# Side-chain replacements in a minibinder against a DUF6624 domain

A leucine on a helix of the target sits at the centre of this binding site, flanked by other hydrophobic side chains and bordered by arginines and an asparagine. The target is a DUF6624 domain-containing protein from Saprospirales, and the minibinder has 71 residues. All structures and binding outcomes here are computed, not measured.

Target sequence: MAYYFRYIEGLVQSGDLHPERLALLTDRLLVFNDYKQVYGSQIVNGELHPIENPDSVDYRRLEIGLEPLSEYLERFDLE

Starting binder sequence: MNLAIEKFIAIVKGRSEKYLKVAEEAEKKGLISPEQYEEFISMIKSGDYNPMALMKLFEGILDYLEKKKRQ

Backbone model:
């Protein structure tokens, strides 16, 4: 729906960062450059890519308003 | 909440020559605008990176690179 996309675009243009988009983009850049990811958003060949300091990943996700990693991963057939 | 942005900028700054070449390719293919390409040059020259502009630019750049890798 067009108004949903304008709503999201409005949040970006108002100076608010989209936390999920920032997390995905950051992790994509890290993985592409052969680094461990920060937020756990990237799955490569059905496998969760290694996460830097994984014991605190949910804290980092919460700081930017993201759901716990385990909830995110339910979107994928990993467990 | 600056950690993600700081890491992003640090990688781009450390590999700016590589990503400038990629951005040129993406612009020629119409995947980013000429204005986005010129803004990236300006950020590299000044050392001042705008996180929103960089994020929008790199959505196009990473999409391009991932498509290339898939082929």
């Amino acid at each position: 729906m067009a108004y949903y996309f304008r709503y999201i675009e409005g949040l970006v243009q108002s100076g608010d960062l989209h936390p999920e988009r920032l997390a995905l983009l950051t992790d994509r850049l890290l993985v592409f450059n052969d680094y461990k990811q920060v937020y756990g958003s990237q799955i490569v060949n059905g496998e969760l890519h290694p996460i830097e300091n994984p014991d605190s990943v949910d804290y980092r996700r919460l700081e930017i308003g993201l759901e716990p990693l385990s909830e995110y991963l339910e979107r994928f057939d990993l467990e | 909440m600056n950690l993600a942005i700081e890491k992003f900028i640090a990688i781009v700054k450390g590999r700016s020559e590589k990503y400038l070449k990629v951005a040129e390719e993406a612009e020629k293919k119409g995947l980013i605008s000429p204005e986005q390409y010129e803004e990236f040059i300006s950020m590299i020259k000044s050392g001042d990176y705008n996180p929103m502009a960089l994020m929008k630019l790199f959505e196009g750049i990473l999409d391009y690179l991932e498509k290339k890798k898939r082929q």

Binder helices 1 and 3 initially meet over that leucine, Leu29. Helix 1 also reaches target Asn33, Tyr35 and Tyr39, while helix 3 runs past target Arg21, Leu25, Arg28 and Phe32. Each design modifies the running best and is compared with it.

## R15Q/E66R/K69R

Binder Arg15 hydrogen-bonds to target Asn33, Glu66 forms a salt bridge with target Arg28, and Lys69 rests on target Phe32. After these replacements, predicted affinity is lower. No reliable pose emerges. Charge reversal at 66, opposite an arginine, is a plausible but unisolated cause.

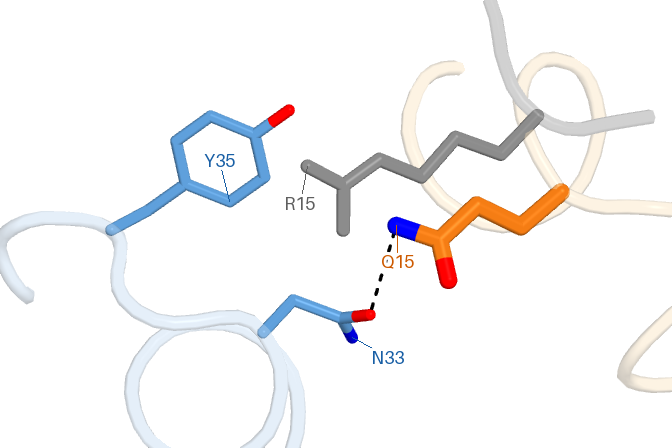
R15Q near target Asn33 and Tyr35, with the old side chain gray, the new one orange and target residues blue. In every panel, a dashed line is a polar contact in that particular model; only those that persist from model to model count as bonds in the text.

## M55V/K56P

In helix 3, Met55 lies against target Leu22 and Leu25, while Lys56 has no lasting partner. The design likely ranks alongside the running best and is not kept. Val55 contacts target Arg21 and Leu25, and Pro56 grazes Arg21, so a shorter hydrophobic group at 55 appears adequate.

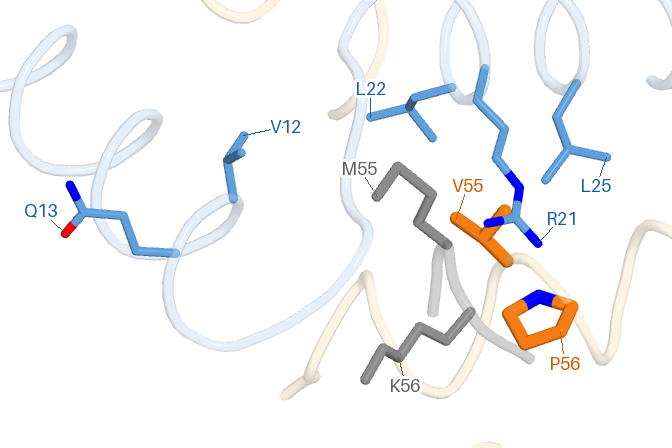
M55V/K56P with target Arg21, Leu22 and Leu25.

## K7R/F8I/K18E

In helix 1, Lys7 contacts target Val38, Phe8 covers target Leu25, Thr26 and Leu29, and Lys18 brushes target Asn33. The change seems to do little to predicted binding and is not kept. The pose shifts: Arg7 pairs with target Glu52, Ile8 retains only Leu29, and Glu18 is free. New contacts may offset lost ones.

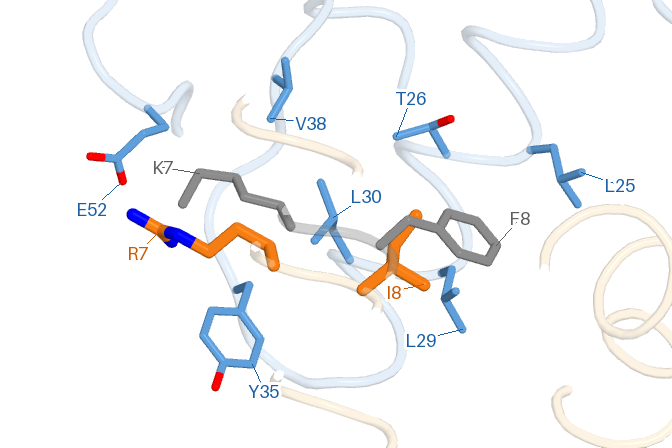
K7R/F8I with target Leu25, Thr26, Leu29, Val38 and Glu52.

## I11V/R15K/M52A

Binder Ile11 sits against target Leu29, Leu30 and Tyr35, Arg15 bonds to target Asn33, and Met52 contacts target Val12 and Leu17. The computed verdict is a gain, making this the running best. Val11 touches Leu29, Asn33 and Tyr35, Lys15 stays on Asn33, and Ala52 makes only glancing contact. Smaller side chains may let the helices seat better, though no single replacement can be credited.

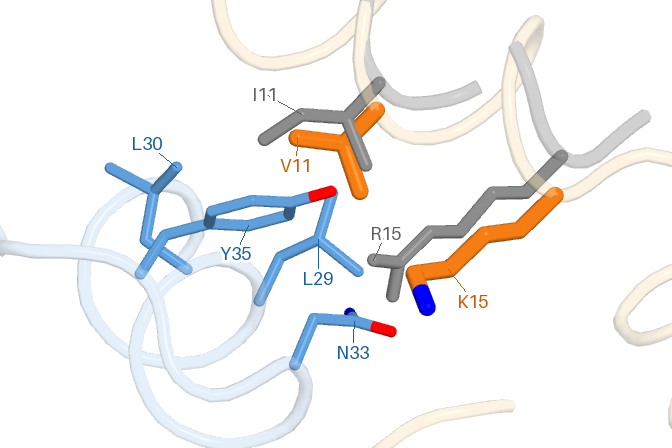
I11V/R15K with target Leu29, Leu30, Asn33 and Tyr35.

## F8I/K56P/F58L

Binder Phe8 and Phe58 both contact target Leu29, and Lys56 now forms a salt bridge with target Asp16. Predicted affinity is higher after the replacements, and all are carried forward. Ile8 covers target Leu25, Thr26 and Leu29, Leu58 meets Leu25, and Pro56 gives up the salt bridge. Aliphatic groups may fit this leucine surface better than rings. F8I and K56P each appeared in a neutral design, so F58L or the new context may matter.

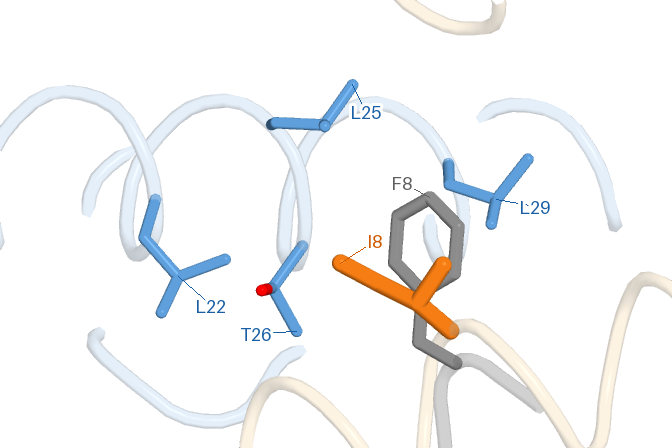
F8I with target Leu22, Leu25, Thr26 and Leu29.

## V11S/K15G/E66K

Binder Val11 contacts target Leu29, Asn33 and Tyr35, Lys15 hydrogen-bonds to Asn33, and Glu66 pairs with target Arg28. This design likely ranks far below the running best. It has no dependable pose. Serine removes hydrophobic surface, glycine loses a side chain and loosens helices, and lysine faces a like charge; any could contribute.

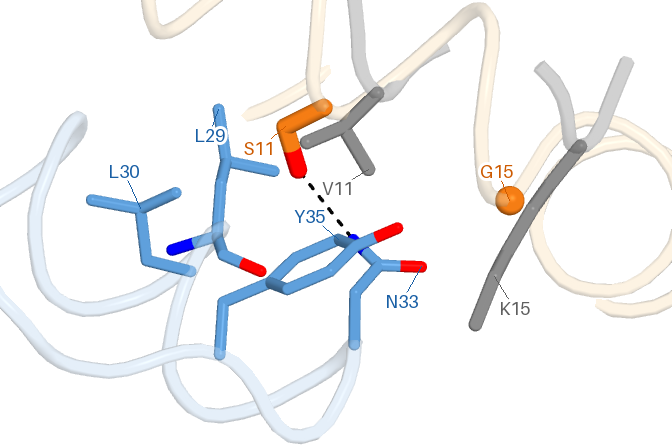
V11S/K15G with target Leu29, Asn33 and Tyr35.

## M55I/E59F/E66K

Binder Met55 spans target Leu17, Arg21, Leu22 and Leu25, while Glu59 and Glu66 form salt bridges with target Arg21 and Arg28, respectively. The change seems to hurt predicted binding. Ile55 and Phe59 both contact Leu25, and Lys66 only skims Arg28. Both salt bridges disappear, and hydrophobic packing apparently cannot replace them.

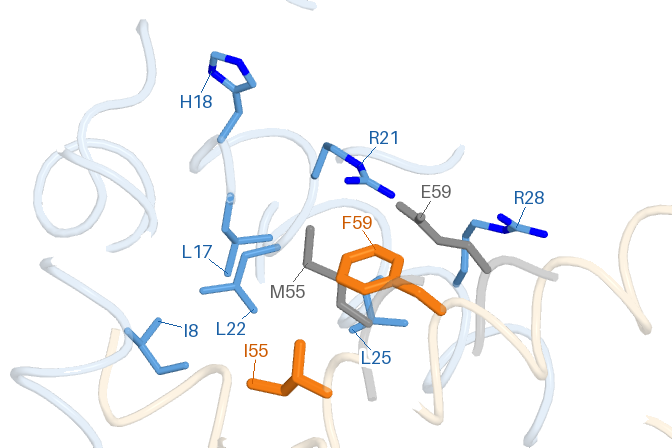
M55I/E59F with target Leu17, Arg21, Leu22 and Leu25.

## N2Q/A4K/I8A

Binder Asn2 grazes target Phe5, Ala4 tucks against target Leu22, Thr26 and Tyr39, and Ile8 covers target Leu25, Thr26 and Leu29. The computed verdict is a large loss. Gln2 behaves like Asn2, but Lys4 turns toward target Val38, Tyr39 and Arg60, and Ala8 scarcely reaches Leu29. The design probably crowds a tight position while emptying a hydrophobic one.

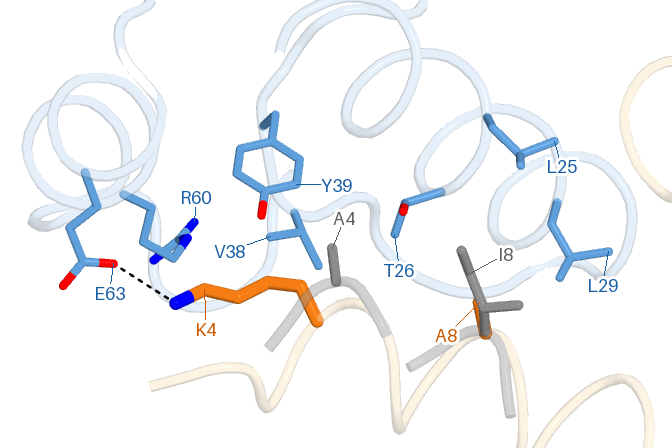
A4K/I8A with target Thr26, Leu29, Tyr39 and Arg60.

## V11I/A52L/L58R

Binder Val11 lies by target Leu29, Asn33 and Tyr35, Ala52 brushes target Tyr7 and Leu11, and Leu58 contacts target Leu25. Predicted affinity is much lower after these replacements. No convincing pose is found. Arg58 would bring charge onto a hydrophobic patch, and added bulk at 11 and 52 may also interfere.

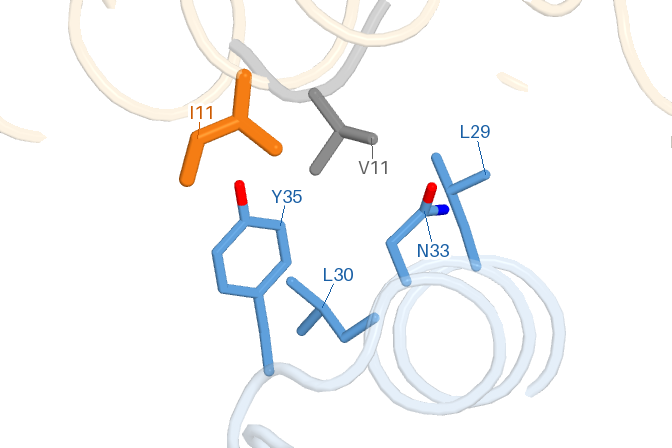
V11I laid onto the earlier design's pose, with target Leu29, Leu30, Asn33 and Tyr35.

## A4L/V11I

Binder Ala4 faces target Leu22, Thr26 and Tyr39, and Val11 faces target Leu29, Asn33 and Tyr35. The design likely ranks well below the running best. Leu4 reaches target Ile64 but leaves Thr26, while Ile11 trades Asn33 and Tyr35 for target Leu30. Extra bulk may prop helix 1 away from the surface, although the starting design accommodates Ile11.

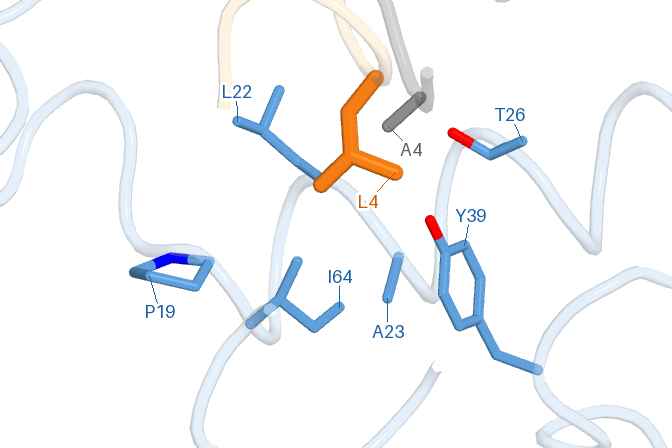
A4L with target Leu22, Thr26, Tyr39 and Ile64.

## V11M/L62W

Binder Val11 and Leu62 share target Leu29, with Leu62 also against target Arg28 and Phe32. The change seems to hurt predicted binding badly. The pose cannot be placed with confidence. Both new residues are hydrophobic, so excess size near Leu29 is the likelier problem.

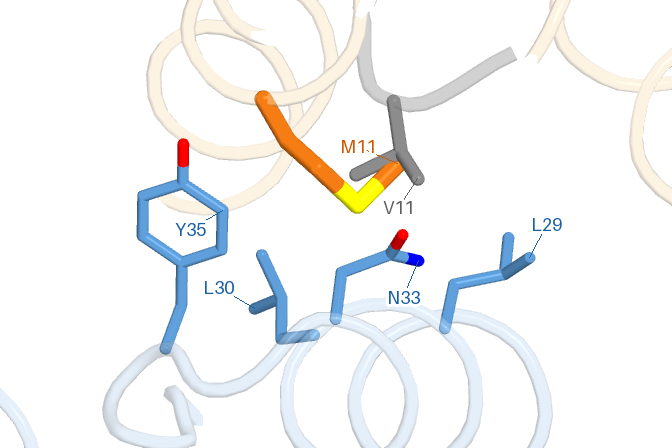
V11M with target Leu29, Leu30, Asn33 and Tyr35.

## K18R/L62H/E66Q

Binder Lys18 skims target Phe32 and Asn33, Leu62 contacts target Arg28, Leu29 and Phe32, and Glu66 pairs with Arg28. The computed verdict is a loss. Arg18 adds hydrogen bonds to Asn33 and the Phe32 backbone, but His62 leaves Arg28 and neutral Gln66 cannot form the salt bridge. The weakened hold on Arg28 may outweigh those additions.

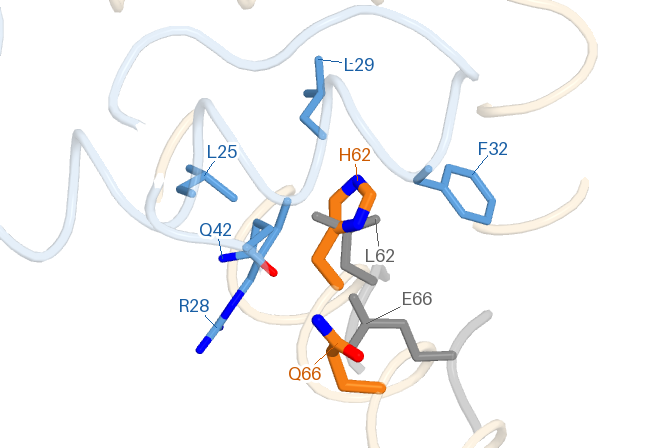
L62H/E66Q with target Arg28, Leu29 and Phe32.

## K15M/Y19F/E59D

Binder Lys15 and Tyr19 hydrogen-bond to target Asn33, and Glu59 pairs with target Arg21 while lying on Leu25. Predicted affinity falls sharply after the replacements. No trustworthy pose remains. Methionine and phenylalanine lack the groups that bonded to Asn33, and aspartate keeps its charge but may be too short.

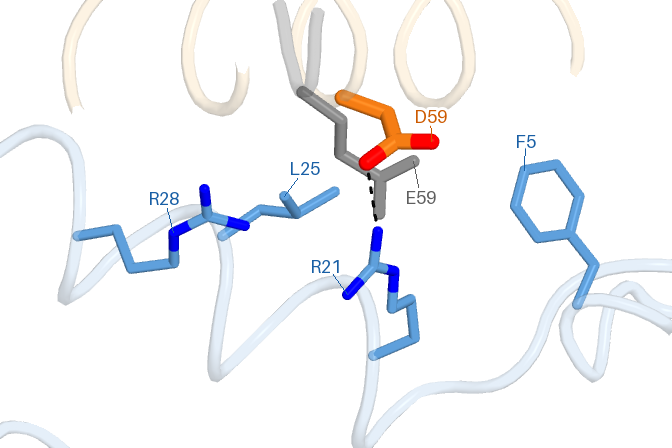
E59D with target Arg21, Leu25 and Arg28.

## P51I/K69R

At opposite ends of helix 3, Pro51 contacts target Ile8 and Lys69 grazes target Phe32. This design likely ranks above the running best and replaces it. Ile51 meets target Leu17, while Arg69 lies on Phe32 and hydrogen-bonds to its backbone. These contacts may secure both ends of the helix, even as binder Lys15 loses its hydrogen bond to target Asn33. K69R also appeared in the first design, whose loss probably came from its other replacements.

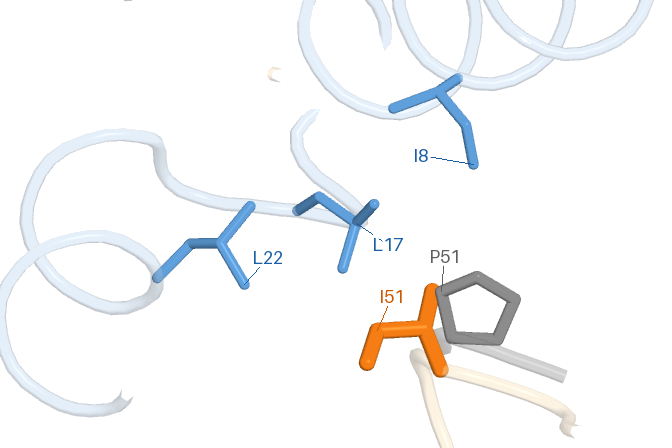
P51I with target Ile8, Leu17 and Leu22.

## Y19K/P56D/E66S

Binder Tyr19 contacts target Leu29 and bonds to Asn33, Pro56 brushes target Arg21, and Glu66 engages target Arg28 and Phe32. The change seems to hurt predicted binding severely. No credible pose results. Losing the ring at 19 and the acid at 66 plausibly weakens both helices' attachment.

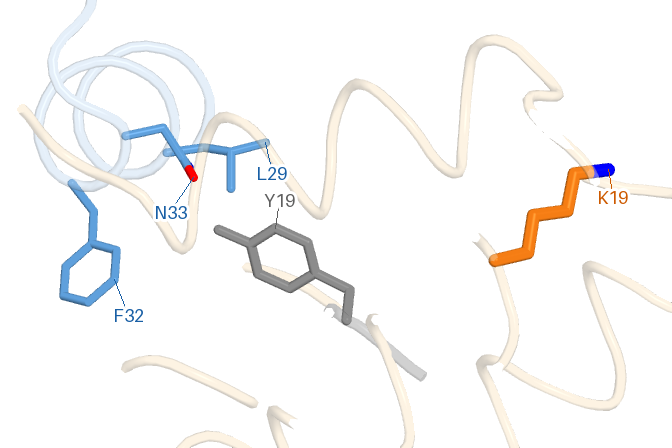
Y19K laid onto the earlier design's pose, with target Leu29, Phe32 and Asn33.

## N2S/K13E/M55V

Binder Asn2 and Lys13 have no persistent partners, while Met55 contacts target Arg21, Leu22 and Leu25. The computed verdict is neutral, and the running best stands. Ser2 and Glu13 stay free, and Val55 touches target Leu17 and Leu25. Keeping Leu25 covered again appears sufficient at 55.

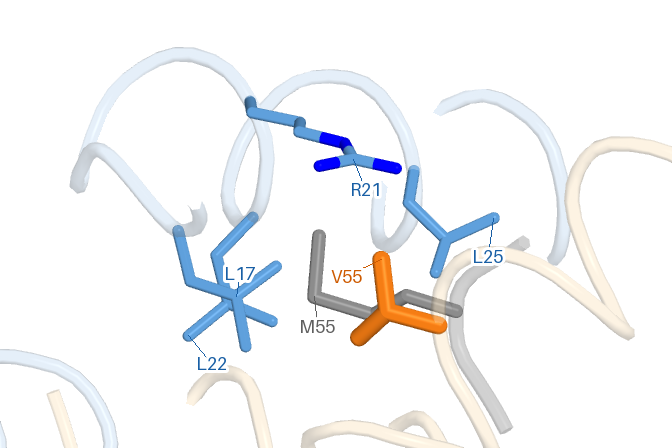
M55V with target Leu17, Arg21, Leu22 and Leu25.

## G14E/I41V

Neither Gly14 in helix 1 nor Ile41 in helix 2 touches the target steadily. Predicted affinity is about the same after the replacements, which are not kept. Glu14 hydrogen-bonds to target Tyr35, and Val41 makes no lasting contact. The contacts do not explain why the new bond brings no gain.

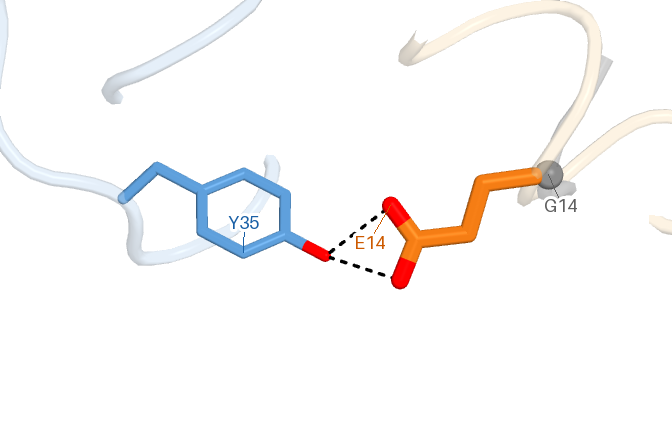
G14E with target Tyr35.

## What the predictions favor

The overall best carries F8I/I11V/R15K/P51I/M52A/K56P/F58L/K69R. It has a confidently modelled interface and is predicted to bind far better than the starting design.

Final binder sequence: MNLAIEKIIAVVKGKSEKYLKVAEEAEKKGLISPEQYEEFISMIKSGDYNIAALMPLLEGILDYLEKKRRQ

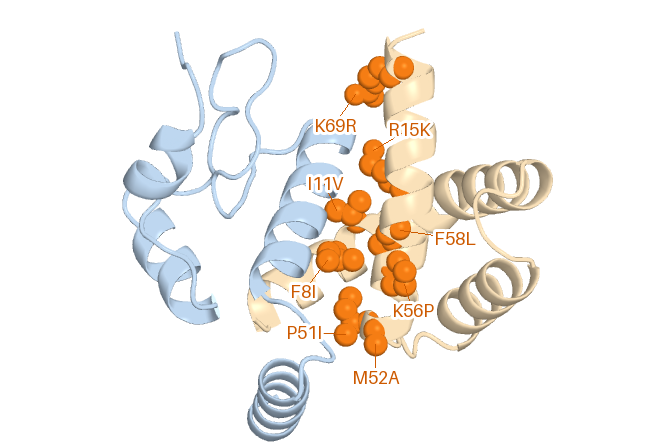
The final complex, with the target pale blue, the binder pale orange and side chains that differ from the start as orange spheres.

The predictions favor compact aliphatic side chains over target Leu22, Leu25, Thr26 and Leu29: alanine at binder position 4, isoleucine at 8, valine at 11, and leucine at 58 and 62. Position 55 accepts methionine or valine, and isoleucine at 51 reaches target Leu17.

Around this core, they favor acids at binder positions 59, 63 and 66 facing target Arg21 and Arg28, although 63 is never varied. Every design that replaces Glu66 is predicted to bind less well. Binder Lys15 and Tyr19 suit target Asn33, and Arg69 suits the ring and backbone of target Phe32.

The changes to avoid are added bulk at binder positions 4, 11 and 62, truncation at 8, charge on the leucine patch, and removal of the partners of the target's arginines or Asn33. Because replacements come in groups, these preferences are inferences from combinations.